The target is a DUF493 domain-containing protein from Fibrobacter sp.

Target sequence: MTQQKKAQITYPCNWTYKIIGLNKKSMIDASQAILNHHSYSLKDSNSSKSGKYISLEINLIVQNEEQRNNIYKEFVQHESIKMVI

Starting nanobody, numbered sequentially along the chain: QVQLQESGGGLVQAGGSLRLSCAASGRTSGIIQFGWFRQAPGKEREFVAAINRNRDITYDADSVKGRFAISRDNAKNTVYLQMNSLKPEDTAVYYCAALTPSTYGFGGDDEAYWGQGTQVTVSS

Computed backbone of the complex, before any changes:
Amino acid sequence: MTQQKKAQITYPCNWTYKIIGLNKKSMIDASQAILNHHSYSLKDSNSSKSGKYISLEINLIVQNEEQRNNIYKEFVQHESIKMVI
Amino acid sequence: QVQLQESGGGLVQAGGSLRLSCAASGRTSGIIQFGWFRQAPGKEREFVAAINRNRDITYDADSVKGRFAISRDNAKNTVYLQMNSLKPEDTAVYYCAALTPSTYGFGGDDEAYWGQGTQVTVSS
Repeated sequence: MTQQKKAQITYPCNWTYKIIGLNKKSMIDASQAILNHHSYSLKDSNSSKSGKYISLEINLIVQNEEQRNNIYKEFVQHESIKMVI
Repeated sequence: QVQLQESGGGLVQAGGSLRLSCAASGRTSGIIQFGWFRQAPGKEREFVAAINRNRDITYDADSVKGRFAISRDNAKNTVYLQMNSLKPEDTAVYYCAALTPSTYGFGGDDEAYWGQGTQVTVSS
């Protein structure tokens, strides 16, 4: 059977979450709440002329797969975050 | 198990248009998000556009904003990418992807479902 090949990621590593939402301040607040004990950078990657949605890139060093996946899940579950790419 | 099948790629002159389709089959009721990505030779796979199933929210990458539009037909379990004003730098293999509640993004740990890709070649 074709098995989807698992990428080999060496930890710790830099990881970027691209989060999409409707309000920049609430999305920054969400990032602070989710990552309050982590060192991270935040970049406004919204050059959007579509105008409605805001994109932020959150970069941090993740220590293992569990941490990376837990952070993703917390972003997806937060009401200020409409999509995580 | 979700299977994705892309179609609609091909050769087109710069300035032209193509419409890509991605048909989903299998356990499609769990899909919460579709995306289009592309990969040019020697480059990393790049996000193109995404759409949420339940909220009809769309988001396009800056490199294609205003030229590409993602859409979906829920009755057909199909997502589309309308590509207008194509440029040679749009030449790539285009991949459809889908997320379910148990996935952790489109990242490199293979949690998303991916199609096999369709080639788009834009000649100058």

All structures and binding outcomes here are computed predictions, not measurements.

## Mutant 1: T103A and D109N

In the binder's CDR3, T103 grazes target Y72, while D109 forms a salt bridge with target R68 and lies near the like-charged E65. With T103A and D109N, predicted binding gets worse than in the starting design. The mutant cannot be placed reliably on the target. Losing the salt bridge may contribute, but the two edits are not separated.

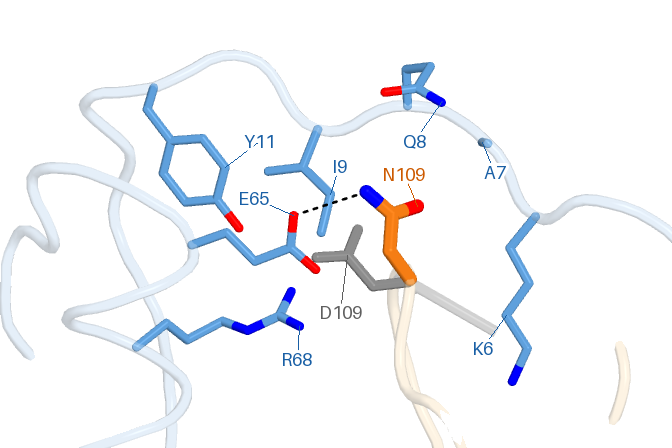
D109N near target E65 and R68, with the old side chain in gray, the new one in orange and target residues in blue. Each close-up shows one of several predicted models, with close polar atoms joined by dashes; only those that persist from model to model count as bonds in the text.

## Mutant 2: Y104K and A112T

Binder Y104 rests against the target's helical N69, Y72 and K73; A112, also in CDR3, makes no lasting contact. The predicted effect of Y104K and A112T is a large drop in target engagement. No dependable pose emerges. Lysine gives up the aromatic face and could bring a positive charge near target K73.

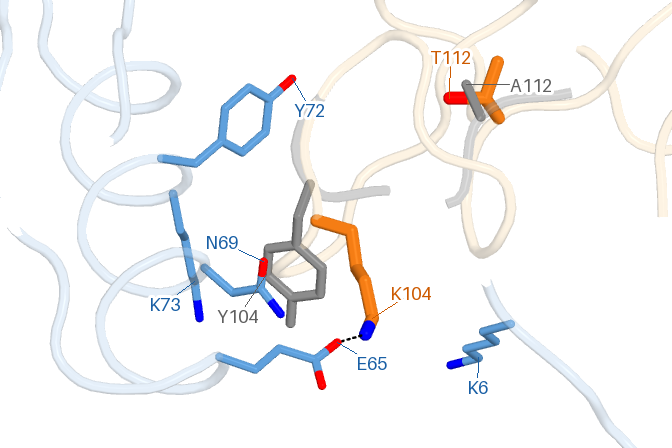
Y104K and A112T with target N69, Y72 and K73.

## Mutant 3: I57V and Y104W

The binder's CDR2 residue I57 contacts target Y53, K82 and M83, and Y104 lies on the helix. In the I57V/Y104W mutant, modelled binding is diminished. Its placement is uncertain. Valine may leave a gap, or tryptophan may be too large for the tyrosine's site.

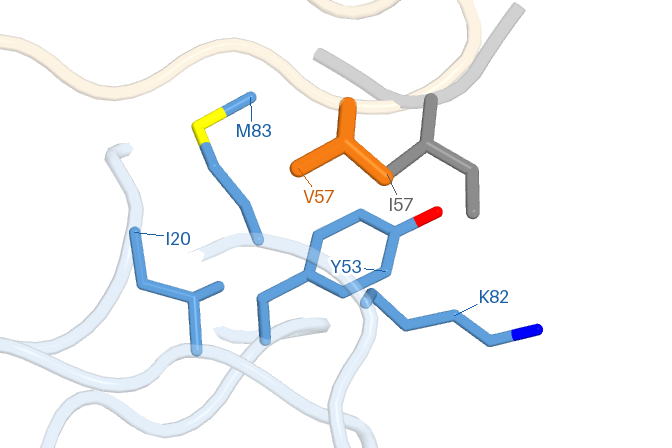
I57V beside target Y53, K82 and M83.

## Mutant 4: T103F and G108F

Binder T103 and G108 only brush target Y72 and W15, respectively. Against the starting design, the T103F/G108F mutant loses heavily on predicted affinity. No trustworthy complex results. Two added rings may crowd CDR3, and replacing glycine restricts the shapes its backbone can take.

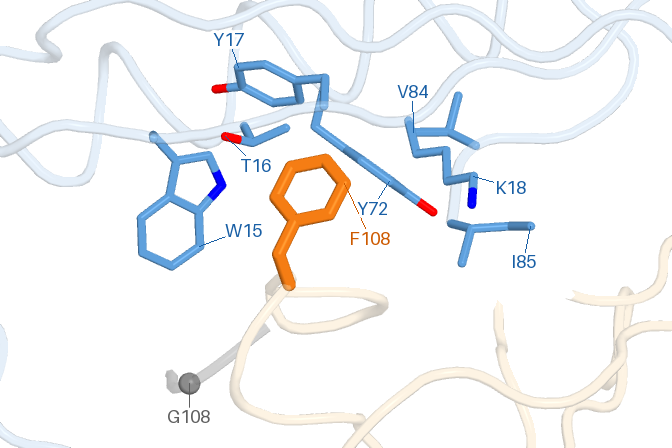
G108F near target W15, Y72 and I85, with the mutant laid onto the earlier design's pose.

## Mutant 5: G108Y and A112Y

Binder G108 sits at the edge of target W15, and A112 has no regular partner. The computed binding outlook for G108Y with A112Y is negative. The pose is again unresolved, consistent with a ring fitting poorly at 108, although A112Y could also be responsible.

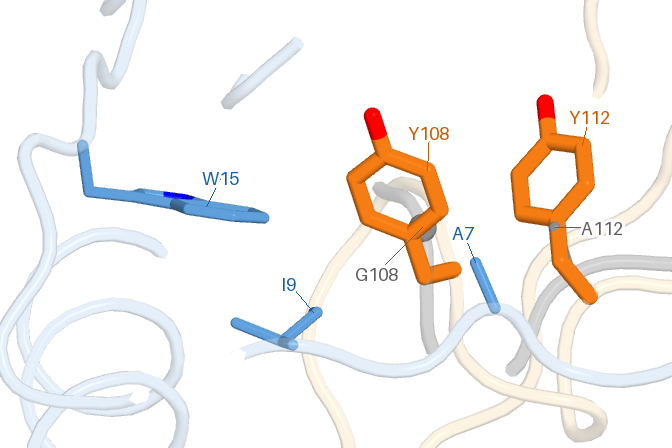
G108Y and A112Y with target A7, I9 and W15.

## Mutant 6: I32Y and T58S

In the binder, I32 of CDR1 makes no consistent contact, and T58 of CDR2 lightly touches target Y53 and M83. When it comes to I32Y and T58S, predicted binding gets better, and both edits are carried forward. Y32 hydrogen-bonds to target Y72, while S58 keeps the same light contacts. Binder K65 loses a hydrogen bond to the backbone of target S47. Tyrosine's reach and hydroxyl offer a plausible explanation, though I32Y is not tested alone.

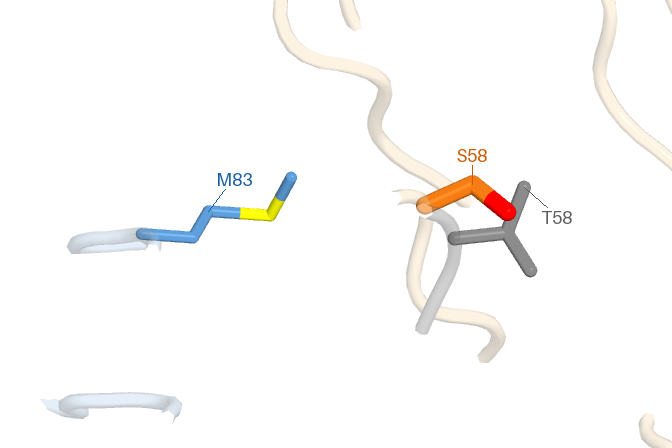
T58S beside target M83.

## Mutant 7: F34Y

The binder's CDR1 residue F34 has no stable contact with the target. Modelled engagement after F34Y is comparable to the best design so far, and the edit is not kept. Y34 also finds no partner, so its hydroxyl appears to add nothing to the interface.

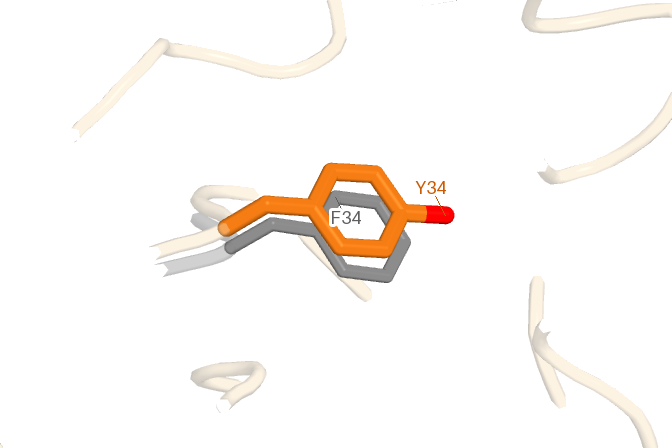
F34Y, with no target residue close enough to be drawn.

## Mutant 8: I51M and Y104G

Binder I51, in CDR2, skims target M83, while Y104 covers target N69, Y72 and K73. In the I51M/Y104G mutant, predicted binding is greatly diminished. M51 still skims M83, but G104 retains only faint contact with N69 and Y72. Removing the ring probably costs more than is regained elsewhere, where binder Y32 meets target V76 and binder Q33 hydrogen-bonds to the backbone of target V84.

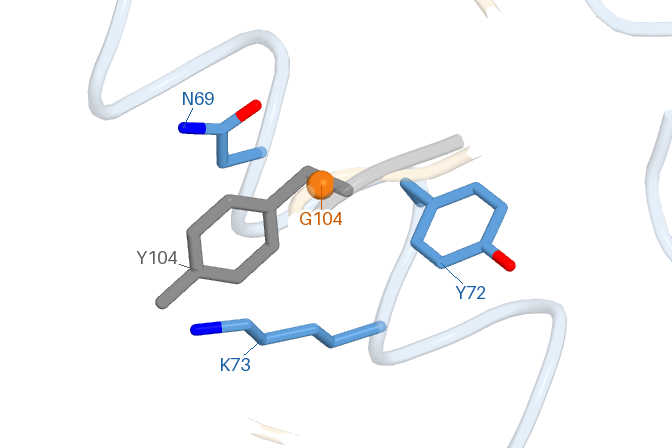
Y104G against target N69, Y72 and K73.

## Mutant 9: G107Y and D110S

In the binder's CDR3, G107 just reaches target W15, and D110 has no persistent contact. Against the best design so far, G107Y with D110S wins on predicted affinity, and both edits are kept. Y107 nestles against target W15 and I85, and S110 grazes target R68. The Y32–V76 contact and Q33–V84 hydrogen bond also appear, and binder R55 no longer sits near target K82. The new ring likely covers hydrophobic surface that glycine left open, but removing the charge at 110 may help too.

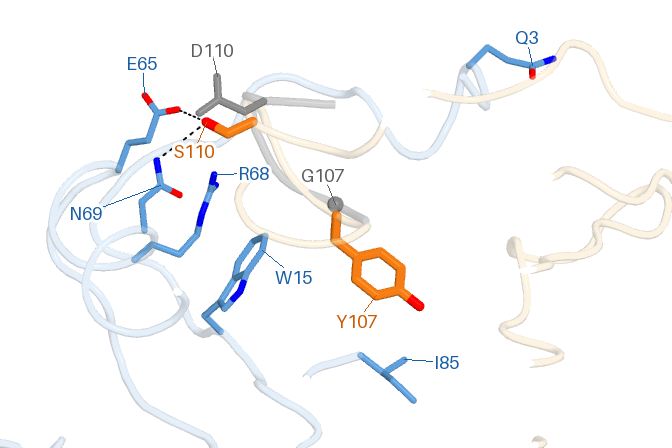
D110S and G107Y with target W15, R68 and I85.

## Mutant 10: R55M and D109Y

In the current model, the binder's CDR2 residue R55 has no steady partner, and D109 lies near target E65. The computed binding outlook for R55M with D109Y is negative. M55 stays out of contact, while Y109 leans on target A7 and E65. These contacts do not explain the decline, though tyrosine cannot form the salt bridge with target R68 seen in the starting design.

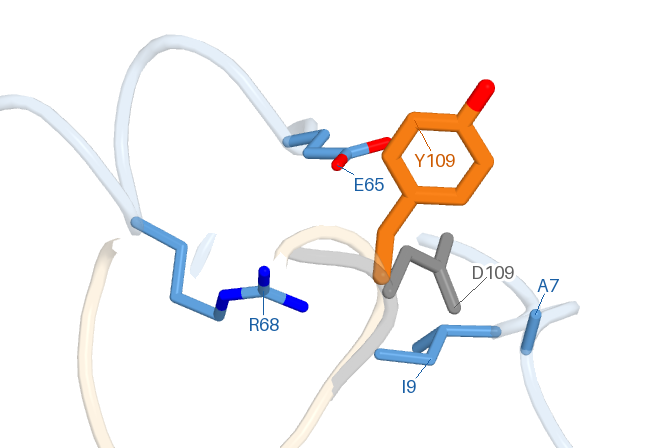
D109Y among target A7, I9, E65 and R68.

## Mutant 11: Y104E and G108D

Binder Y104 contacts target N69 and Y72, and G108 is in marginal contact with target I9, W15 and R68. With Y104E and G108D, predicted binding gets much worse. No reliable pose is found. Carboxylates are costly to bury and may suit neither the ring's site nor the hydrophobic neighbours of 108.

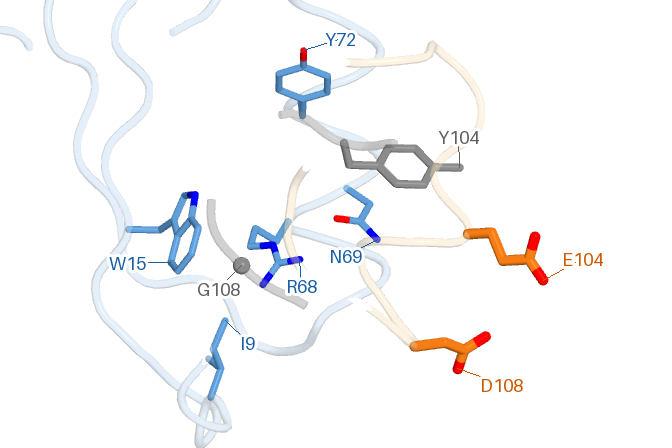
Y104E and G108D near target W15, R68, N69 and Y72, with the mutant laid onto the earlier design's pose.

## Mutant 12: A50Q and Y104F

The binder's small CDR2 residue A50 sits against target M83, and Y104 against target N69 and Y72. A50Q and Y104F together sharply reduce modelled engagement. F104 keeps those contacts and reaches target K73. Q50 still touches M83 and hydrogen-bonds to the backbone of target V84, while binder Q33 loses its bond to that residue. Glutamine may crowd the site, or the tyrosine hydroxyl may matter; the contacts do not settle which.

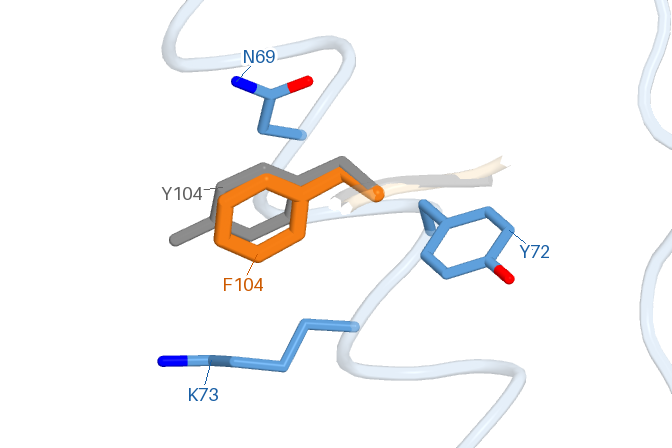
Y104F against target N69, Y72 and K73.

## Mutant 13: Y104R and D109G

Binder Y104 lies on target N69 and Y72, with D109 close to target E65. In the Y104R/D109G mutant, predicted binding is strongly diminished. Its position on the target is uncertain. Losing the ring and making CDR3 more positive near target R68 and K73 are both possible causes.

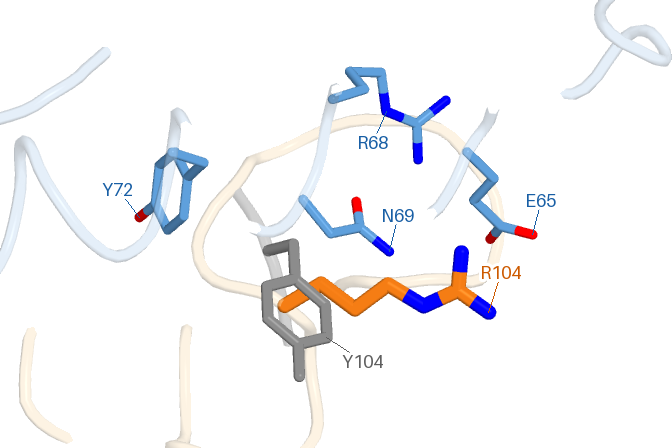
Y104R near target R68, N69 and Y72, with the mutant laid onto the earlier design's pose.

## Mutant 14: N52L

The binder's CDR2 residue N52 contacts target M83 and hydrogen-bonds to the backbone of target K82. Against the best design so far, N52L wins on predicted affinity and is carried forward. L52 keeps the M83 contact without the hydrogen bond. Binder Y32 loses touch with target V76, and binder R55 returns near K82. This single edit improves the prediction despite those changes, suggesting that a hydrophobic partner for methionine is worth more here than the polar bond.

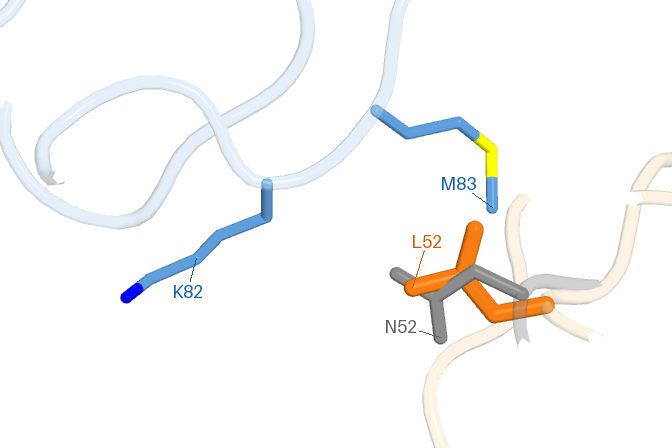
N52L beside target K82 and M83.

## Mutant 15: R55W and Y104N

Binder R55 is near the like-charged target K82, and Y104 spans target N69, Y72 and K73. The computed binding outlook for R55W with Y104N is negative. W55 finds no partner, and N104 holds only N69. The Q33–V84 bond and binder F106's contact with target I85 disappear. Binder Y32 regains target V76 and binder R45 hydrogen-bonds to target Q4, but these apparently fail to offset the lost packing.

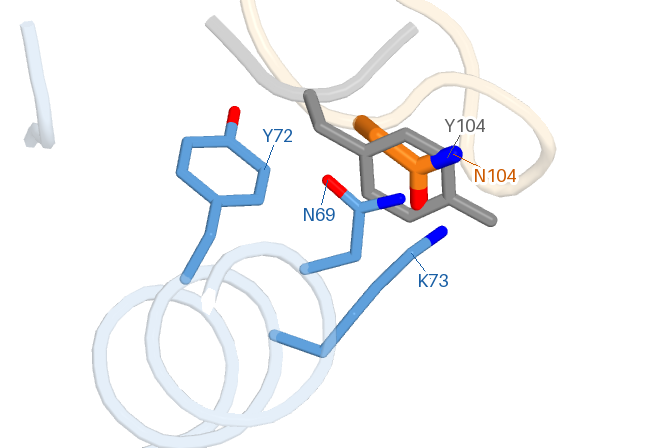
Y104N against target N69, Y72 and K73.

## Mutant 16: R55E and T103S

Binder R55 again neighbours target K82, and T103 grazes target Y72. With R55E and T103S, predicted binding stays about where it was, and neither edit is kept. E55 makes no lasting contact, while the backbones of binder S103 and P101 hydrogen-bond to target K73. Neither these bonds nor removing the like-charge pairing yields an evident net gain.

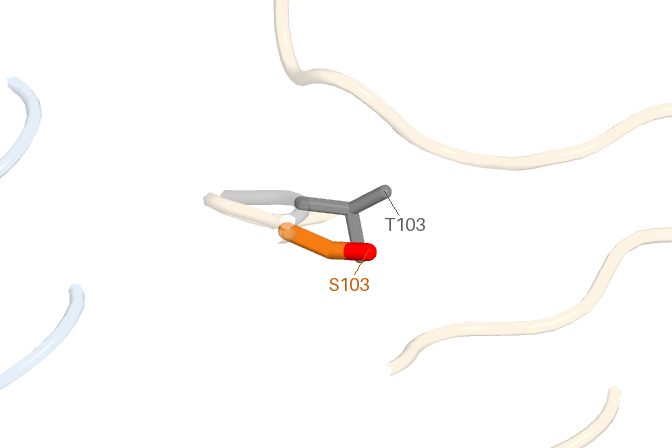
T103S, with no target residue close enough to be drawn.

## The best design and the target's preferences

The best design overall is mutant 14, carrying I32Y, N52L, T58S, G107Y and D110S. It is predicted to bind far better than the starting design, with moderate confidence in the modelled interface.

Final sequence: QVQLQESGGGLVQAGGSLRLSCAASGRTSGIYQFGWFRQAPGKEREFVAAILRNRDISYDADSVKGRFAISRDNAKNTVYLQMNSLKPEDTAVYYCAALTPSTYGFYGDSEAYWGQGTQVTVSS

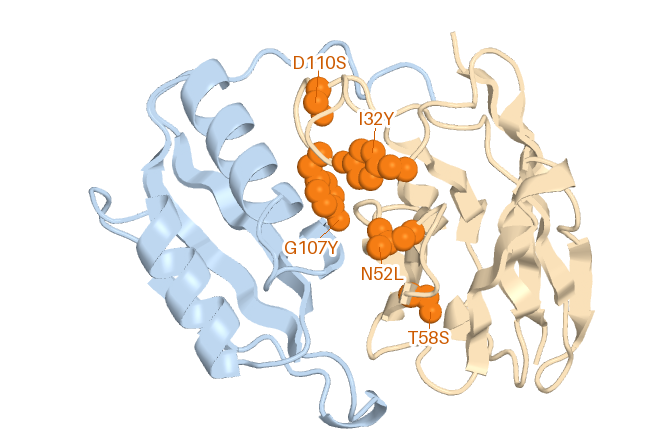
The whole final complex, with the target in pale blue, the binder in pale orange and side chains that differ from the start as orange spheres.

The predictions favor hydrophobic cover for the target's strands. Target M83 is met by binder A50, L52 and Q33, the last also hydrogen-bonding to the backbone of target V84. Leucine over asparagine at 52 is the only gain traced to one edit. Target I85 is surrounded by the aromatic binder residues F47, Y59, F106 and Y107, with Y107 also covering target W15. Binder I57 and Y59 share target Y53.

On the target's helix, the predictions favor tyrosine at binder position 104 against N69, Y72 and K73, tyrosine at 32 to hydrogen-bond with Y72, and aspartate at 109 to pair with R68. Every mutant replacing Y104, G108 or D109, or enlarging A50, has weaker predicted binding, though each also carries a second edit. The predictions therefore argue for keeping those residues and avoiding bulk or charge at 108, and they show no benefit from the edits tried at 34 and 55.